# Nanobody mutations against ribosomal protein bS16

The target is small ribosomal subunit protein bS16 from Gammaproteobacteria.

Target sequence: MVKIRLARYGNKKRPFYKIVAADSRFSRDGRFIEQLGYFNPLSKDITTSLQININRIIYWKQNGAQISDRSNKLIKLFKKNKATL

Starting nanobody, the first template, numbered sequentially: EVQLVESGGGLVQAGGSLRLFCAASGFTFSDSVMAWLRQAPGKRREWVADIFQNGYALYADSVKDRFTISRDNAKNTVSLQMNSLKPEDTAIYFCARERDEIGVVYESDDEAYDYWGQGTQVTVSS

A model of the two together, with the target as the first chain:
Amino acid sequence: MVKIRLARYGNKKRPFYKIVAADSRFSRDGRFIEQLGYFNPLSKDITTSLQININRIIYWKQNGAQISDRSNKLIKLFKKNKATL
Amino acid sequence: EVQLVESGGGLVQAGGSLRLFCAASGFTFSDSVMAWLRQAPGKRREWVADIFQNGYALYADSVKDRFTISRDNAKNTVSLQMNSLKPEDTAIYFCARERDEIGVVYESDDEAYDYWGQGTQVTVSS
Repeated sequence: MVKIRLARYGNKKRPFYKIVAADSRFSRDGRFIEQLGYFNPLSKDITTSLQININRIIYWKQNGAQISDRSNKLIKLFKKNKATL
Repeated sequence: EVQLVESGGGLVQAGGSLRLFCAASGFTFSDSVMAWLRQAPGKRREWVADIFQNGYALYADSVKDRFTISRDNAKNTVSLQMNSLKPEDTAIYFCARERDEIGVVYESDDEAYDYWGQGTQVTVSS
């Protein structure tokens, strides 16, 4: 089962997140199928802090992937920010 | 030893408000992403809100515009102001610290947290 979720990167003081499609059978070993975007919560520039490939989100969702609550929130934020540009 | 101690829960009528507090100790609080999660009877713990080191916050859709997470790095506290409470908000609320392991992909949002306290019960009656 593939799920869209966050993987934490950066360092302890400055988190950085990748939004990834990952198979649940590969739990906790860091493997994922595809990076779909990124989120830098500490970035001063909001327009560069969050990037998502929406077409790839649509692809995985059409193929039955679930989306974690945190990932879904970031996707909604990205769509909102893009609509105001 | 990492400790998170939640308080401020109770019984409240629908439409009411509560403020939860979390006292943190045993780690460098200002270096950590903190969160609130909740667990209703018979359900998995669900993510409610994150607060990042700089105070930026993210909220689950179910609580957006009703709940406000905040932190005080000088006092090592996290709080959750809960307004316009609904019966579906009834749960045990947990203050949590996000894991800081790099490159790990957790199956669910609740697995992204390594420490939380005993929780504080919030009950919303109609």

All structures and binding outcomes here are computed predictions, not measurements.

## Mutant 1

Problem: Consider the nanobody mutations E98D and R99S in CDR3. Do they raise, lower, or preserve predicted binding?

Solution: They lower it. Glu98 forms salt bridges with target Arg8 and Arg70, whereas Asp98 keeps only the hydrogen bond to target Tyr17. Ser99 retains the backbone bond to target Arg8, so aspartate's shorter reach is the likelier cause.

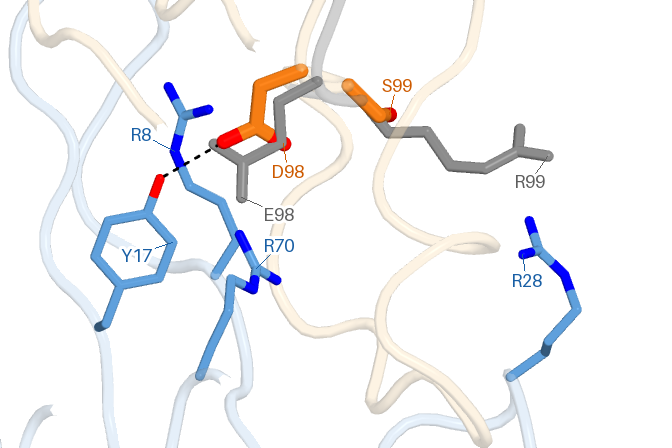
E98D and R99S near target Arg8, Tyr17, Arg28 and Arg70, with old side chains gray, new ones orange and target residues blue. Here and below, any dashes link polar atoms that lie close in one sampled model; a bond that most other predictions lack is treated as absent in the text.

## Mutant 2

Problem: Determine whether predicted binding rises after N54D in CDR2 and E98A in CDR3.

Solution: No, it falls sharply, and no reliable complex emerges. In the template, Asn54 rests against target Leu42. Alanine cannot replace Glu98's salt bridges, a plausible cause, although both mutations may contribute.

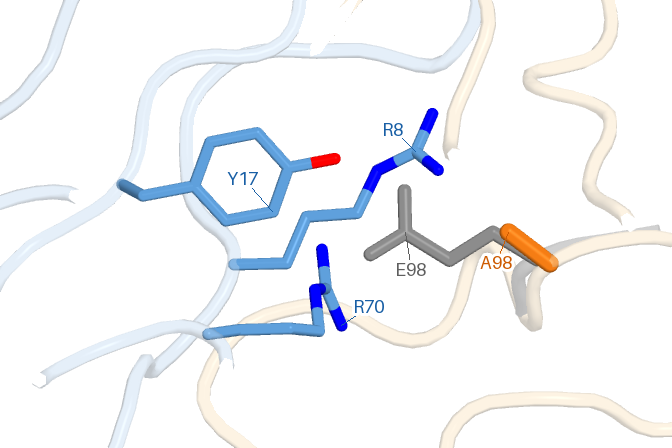
E98A with target Arg8, Tyr17 and Arg70.

## Mutant 3

Problem: True or false: a mutant with S32Q in CDR1 and E98R in CDR3 is expected to outperform the template.

Solution: False, it is expected to do far worse, and its placement is uncertain. Ser32 only grazes target Lys12, but Arg98 would put positive charge between two target arginines, probably repelling them.

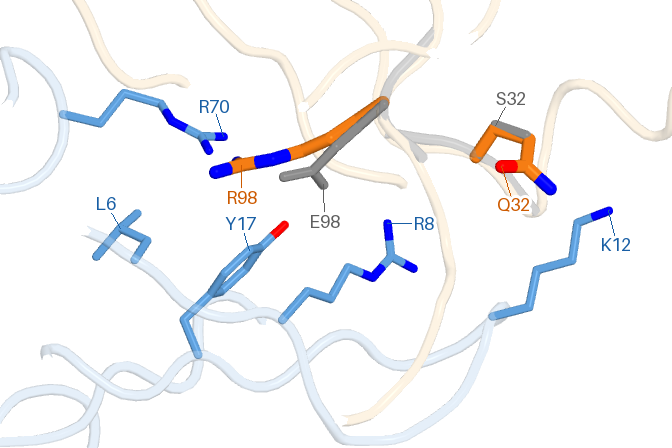
E98R and S32Q laid onto the template's pose, near target Arg8, Lys12, Tyr17 and Arg70.

## Mutant 4

Problem: Consider S32Q in CDR1 and F52V in CDR2. Do they raise, lower, or preserve modelled binding?

Solution: They lower it. Phe52 nestles against target Tyr17, Phe39 and Pro41, while valine reaches only the proline. Gln32 remains peripheral, which points to lost aromatic packing.

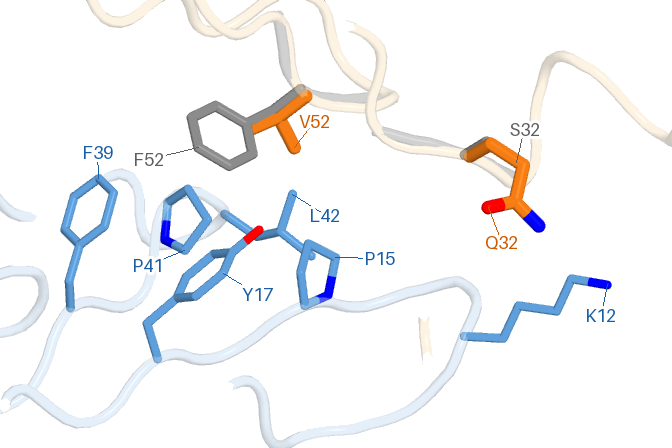
F52V and S32Q with target Lys12, Tyr17, Phe39 and Pro41.

## Mutant 5

Problem: Determine whether computed binding rises after G103H and A112M in CDR3.

Solution: No, it stays about flat, and the template is kept. His103 adds packing against target Tyr9, and Met112 against target Leu6. Losses elsewhere, including binder Asp109's salt bridge to target Arg70, may offset these gains.

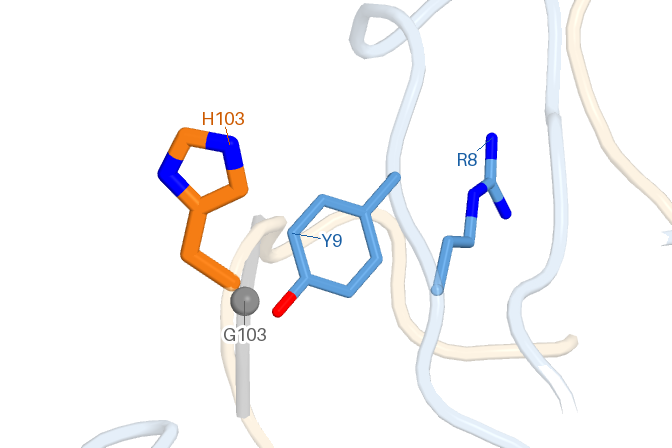
G103H with target Arg8 and Tyr9.

## Mutant 6

Problem: True or false: R99A with D100Q, both in CDR3, is predicted to outperform the template.

Solution: False, the two roughly tie, and the template stays. Ala99 keeps the backbone bond to target Arg8, and Gln100 still lies against target Lys12. Neither original side chain appears essential.

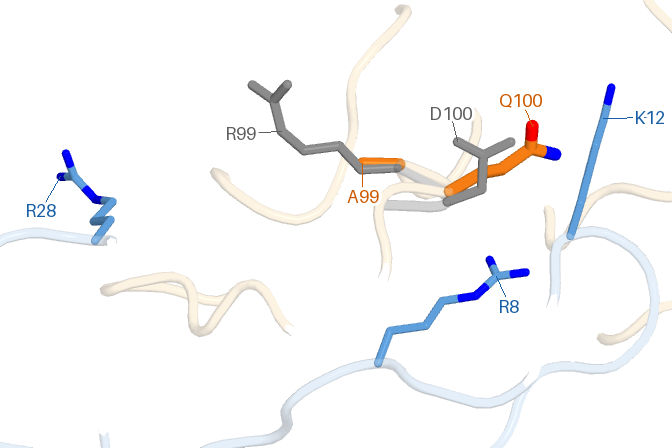
R99A and D100Q with target Arg8, Lys12 and Arg28.

## Mutant 7

Problem: Consider F52Y in CDR2 and I102D in CDR3. Do they raise, lower, or preserve predicted binding?

Solution: They lower it. Tyr52 keeps phenylalanine's partners and Asp102 still meets target Tyr9, but added polarity may suit these packing sites poorly. Target Arg70 also loses a salt bridge from binder Asp109 and a hydrogen bond from binder Tyr113.

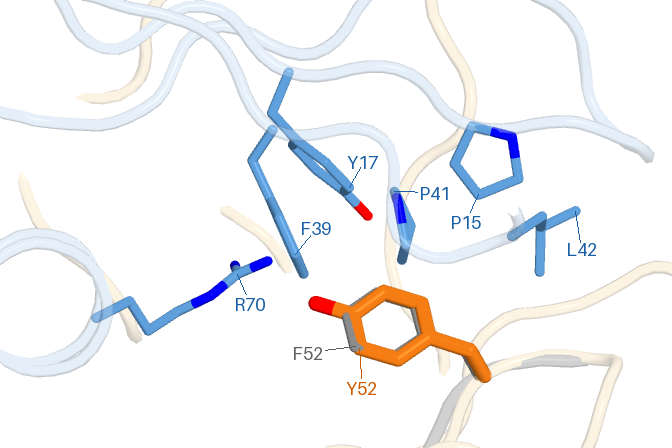
F52Y with target Tyr17, Phe39, Pro41 and Arg70.

## Mutant 8

Problem: Determine whether modelled binding rises after Q53I in CDR2 and E107M in CDR3.

Solution: No, it falls. Ile53 touches target Leu42 but gives up hydrogen bonds to the target backbone at Lys12 and Lys13. Met107 loses the salt bridge to target Arg5. Either loss of polar pairing could be responsible.

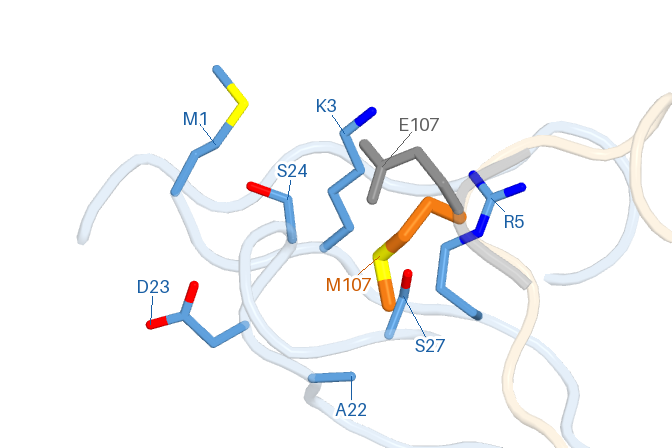
E107M with target Lys3, Arg5 and Ser24.

## Mutant 9

Problem: True or false: F52L with N54Q, both in CDR2, is expected to outperform the template.

Solution: False, it is expected to underperform. Leu52 loses target Tyr17 and Phe39, as valine did, and Gln54 has no stable hold on target Leu42. Hydrophobicity alone seems a poor substitute for Phe52's ring.

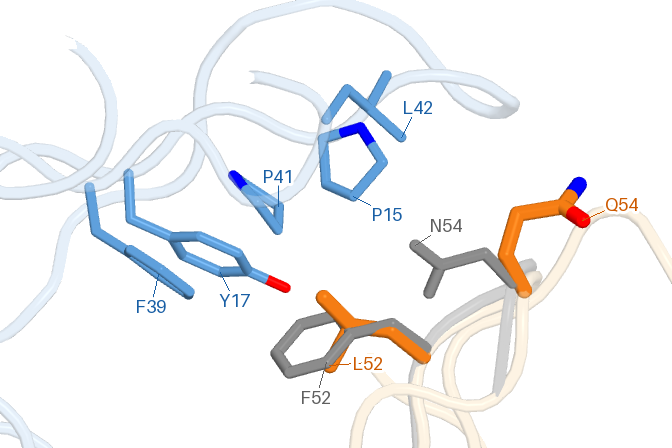
F52L and N54Q with target Tyr17, Phe39, Pro41 and Leu42.

## Mutant 10

Problem: Consider D50N and Y59D in CDR2. Do they raise, lower, or preserve predicted binding?

Solution: They raise it, and this mutant becomes the template. Asp59 keeps its backbone bond to target Lys73 and takes over the salt bridge to that lysine from binder Asp61. Asn50 gives up a salt bridge to target Arg70. The new pairing may be better placed, but the contacts do not fully explain the gain.

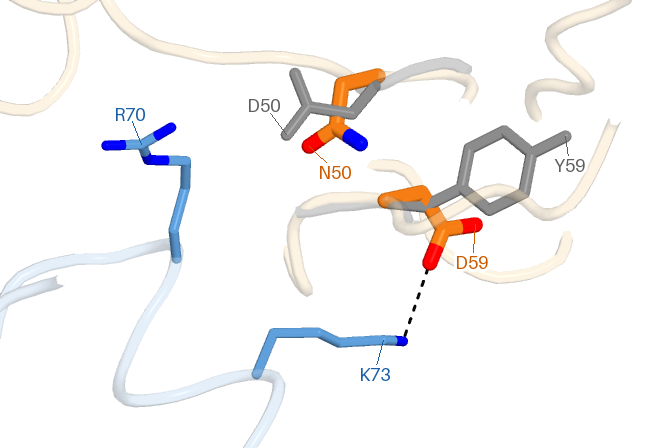
D50N and Y59D with target Arg70 and Lys73.

## Mutant 11

Problem: Determine whether computed binding rises after N54L in CDR2 and I102P in CDR3.

Solution: No, it falls steeply. Leu54 still contacts target Leu42, but Pro102 merely brushes target Tyr9, where isoleucine packed. Proline's rigid backbone may also strain the loop.

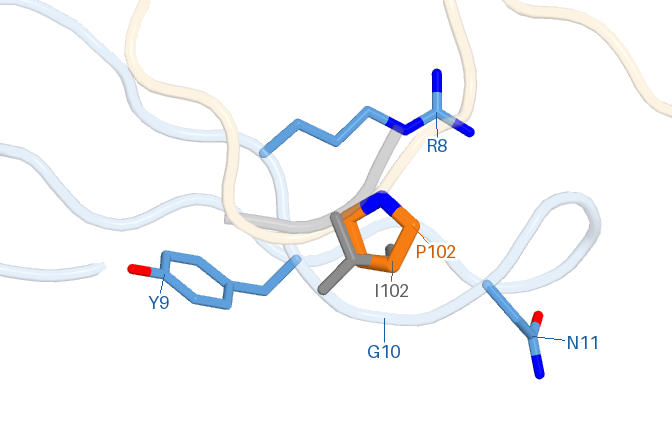
I102P with target Arg8, Tyr9, Gly10 and Asn11.

## Mutant 12

Problem: True or false: D31Q in CDR1 with V105W in CDR3 is predicted to outperform the template.

Solution: False, it does worse. Gln31 loses contact with target Lys12. Trp105 leaves target Val20 and spreads over a wider patch, including target Ala22 and Phe26. The broader contact brings no net benefit, perhaps because the ring crowds the site.

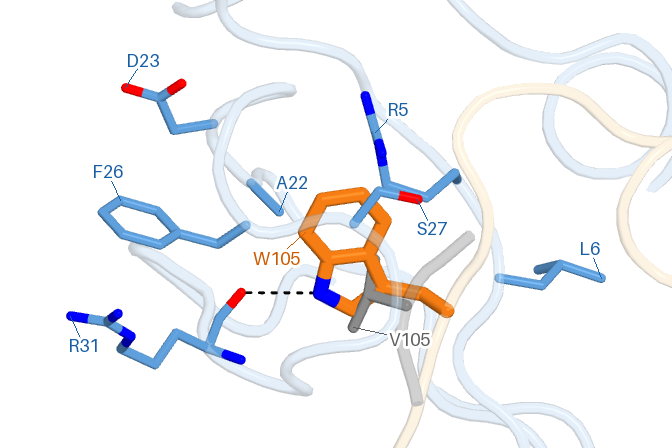
V105W with target Arg5, Ala22, Phe26 and Arg31.

## Mutant 13

Problem: Consider V33D in CDR1 and N54W in CDR2. Do they raise, lower, or preserve modelled binding?

Solution: They lower it greatly. Where valine made little contact, Asp33 gains a salt bridge to target Arg8 and a hydrogen bond to target Tyr17. Trp54 stays against target Leu42. Burying another acid near binder Glu98 may be costly, and binder Arg99 loses its backbone bond to target Arg8.

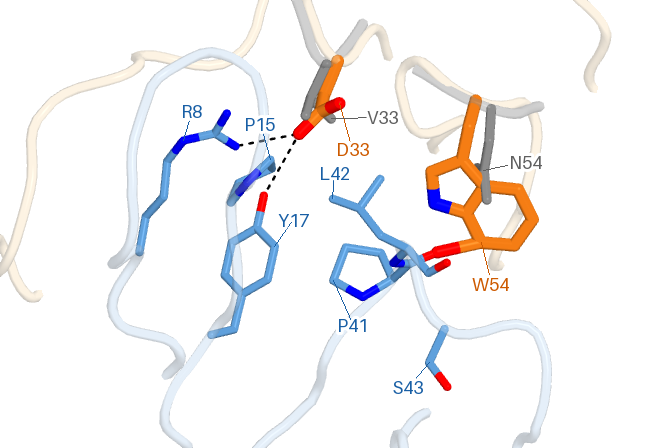
V33D and N54W with target Arg8, Tyr17 and Leu42.

## Mutant 14

Problem: Determine whether predicted binding rises after V33Y in CDR1 and I102T in CDR3.

Solution: No, it falls. Tyr33 adds packing around target Pro15 and Tyr17, and Thr102 still meets target Tyr9. However, binder Asp31 loses target Lys12 and Lys13, suggesting that the larger ring displaces CDR1.

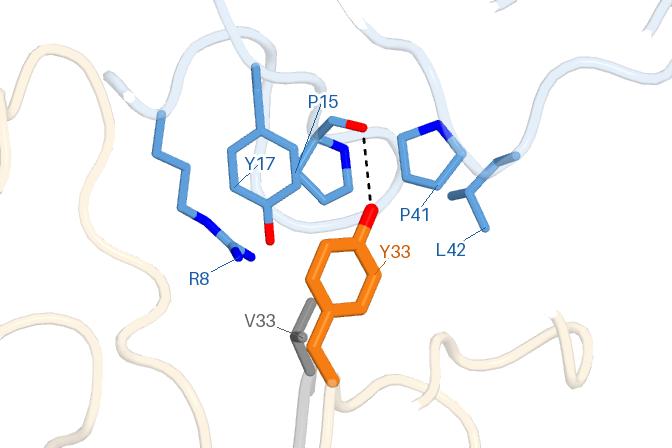
V33Y with target Arg8, Pro15, Tyr17 and Pro41.

## Mutant 15

Problem: True or false: E98Y with E107T, both in CDR3, is expected to outperform the template.

Solution: False, it is expected to fall far short, with no dependable binding pose. Tyrosine lacks the charge that pairs Glu98 with the target's arginines. Replacing Glu107, which contacts target Lys3 and Ser24, may contribute.

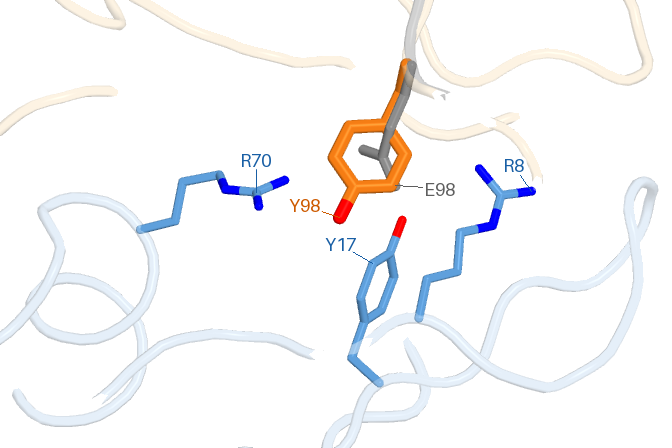
E98Y laid onto the template's pose, near target Arg8, Tyr17 and Arg70.

## Mutant 16

Problem: Consider Y56N in CDR2 and Y106E in CDR3. Do they raise, lower, or preserve predicted binding?

Solution: They raise it, and this mutant becomes the template. Asn56 trades packing against target Phe39 for hydrogen bonds to target Lys44 and the target backbone at Pro41 and Ser43. Glu106 keeps its backbone bond to target Arg5, adds one to target Leu6, and forms a salt bridge with target Arg70, which also gains a hydrogen bond to binder Asn50. Both mutations plausibly suit this polar, basic surface, but their effects cannot be separated.

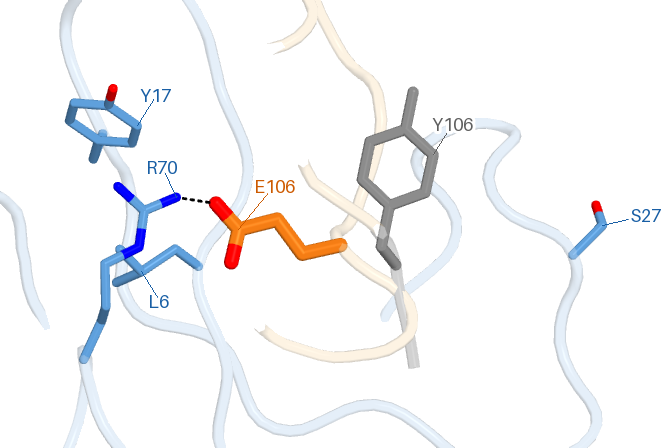
Y106E with target Leu6, Tyr17, Ser27 and Arg70.

## Mutant 17

Problem: Determine whether computed binding rises after F52L in CDR2 and R99Q in CDR3.

Solution: No, it falls sharply, and the nanobody cannot be placed reliably. Binder position 99 bonds through its backbone and tolerated alanine earlier, so removing Phe52's ring from target Tyr17 and Phe39 is the stronger suspect.

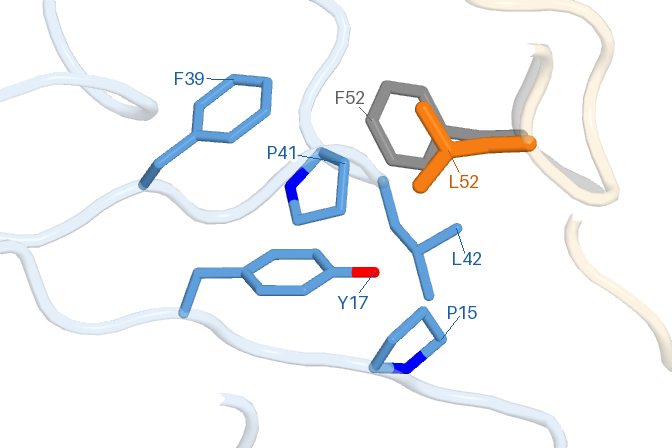
F52L with target Tyr17, Phe39 and Pro41.

## Mutant 18

Problem: True or false: V33I in CDR1 with N50R in CDR2 is predicted to outperform the template.

Solution: False, it does much worse. Ile33 gains packing against target Pro15. Arg50 bonds to target Tyr17 but replaces a hydrogen bond to target Arg70 with a nearby positive charge. Repulsion may explain why binder Trp47 and Phe52 both lose some packing.

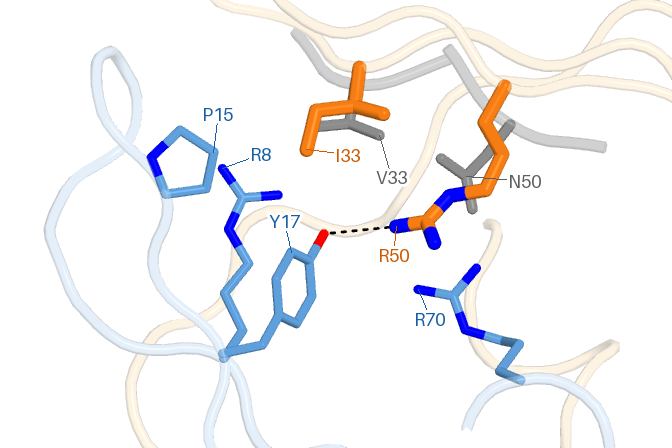
V33I and N50R with target Pro15, Tyr17 and Arg70.

## Mutant 19

Problem: Consider E98V and E101D in CDR3. Do they raise, lower, or preserve modelled binding?

Solution: They lower it greatly, leaving no trustworthy complex. Glu101 only skims target Arg8, so losing Glu98's salt bridges is again the likelier cause.

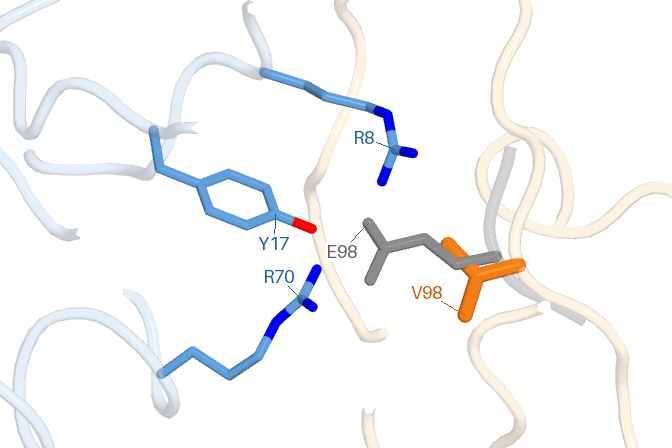
E98V with target Arg8, Tyr17 and Arg70.

## What the target wants

The best design carries D50N, Y56N, Y59D and Y106E. Its modelled interface is confident, and it is predicted to bind better than the starting nanobody.

Final sequence: EVQLVESGGGLVQAGGSLRLFCAASGFTFSDSVMAWLRQAPGKRREWVANIFQNGNALDADSVKDRFTISRDNAKNTVSLQMNSLKPEDTAIYFCARERDEIGVVEESDDEAYDYWGQGTQVTVSS

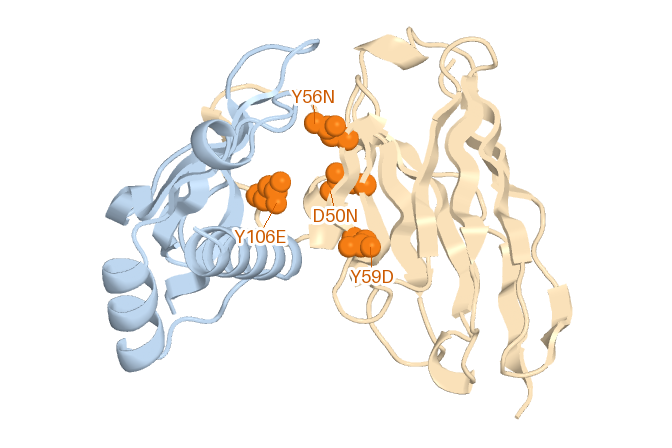
The final complex, with the target pale blue, the binder pale orange and side chains that differ from the start as orange spheres.

The predictions favor well-placed acids facing the target's basic residues: binder Glu98 between target Arg8 and Arg70, binder Glu106 beside target Arg70, and binder Asp59 and Asp61 at target Lys73. They also favor phenylalanine at binder position 52, against target Tyr17, Phe39 and Pro41, with small hydrogen-bonding asparagines nearby at binder positions 50, 54 and 56. Binder Trp47 and Leu58 supply further packing, and CDR3 backbone bonds follow the target strand from Arg5 to Arg8.

Because the mutations came in pairs, preferences at single positions remain inferences. In the binder, the predictions argue against replacing Glu98 or Phe52, placing a positive charge at 50, or putting proline or polar residues at 102. They favor compact valines at 33 and 105, since mutants with larger side chains there gain contacts yet fare worse.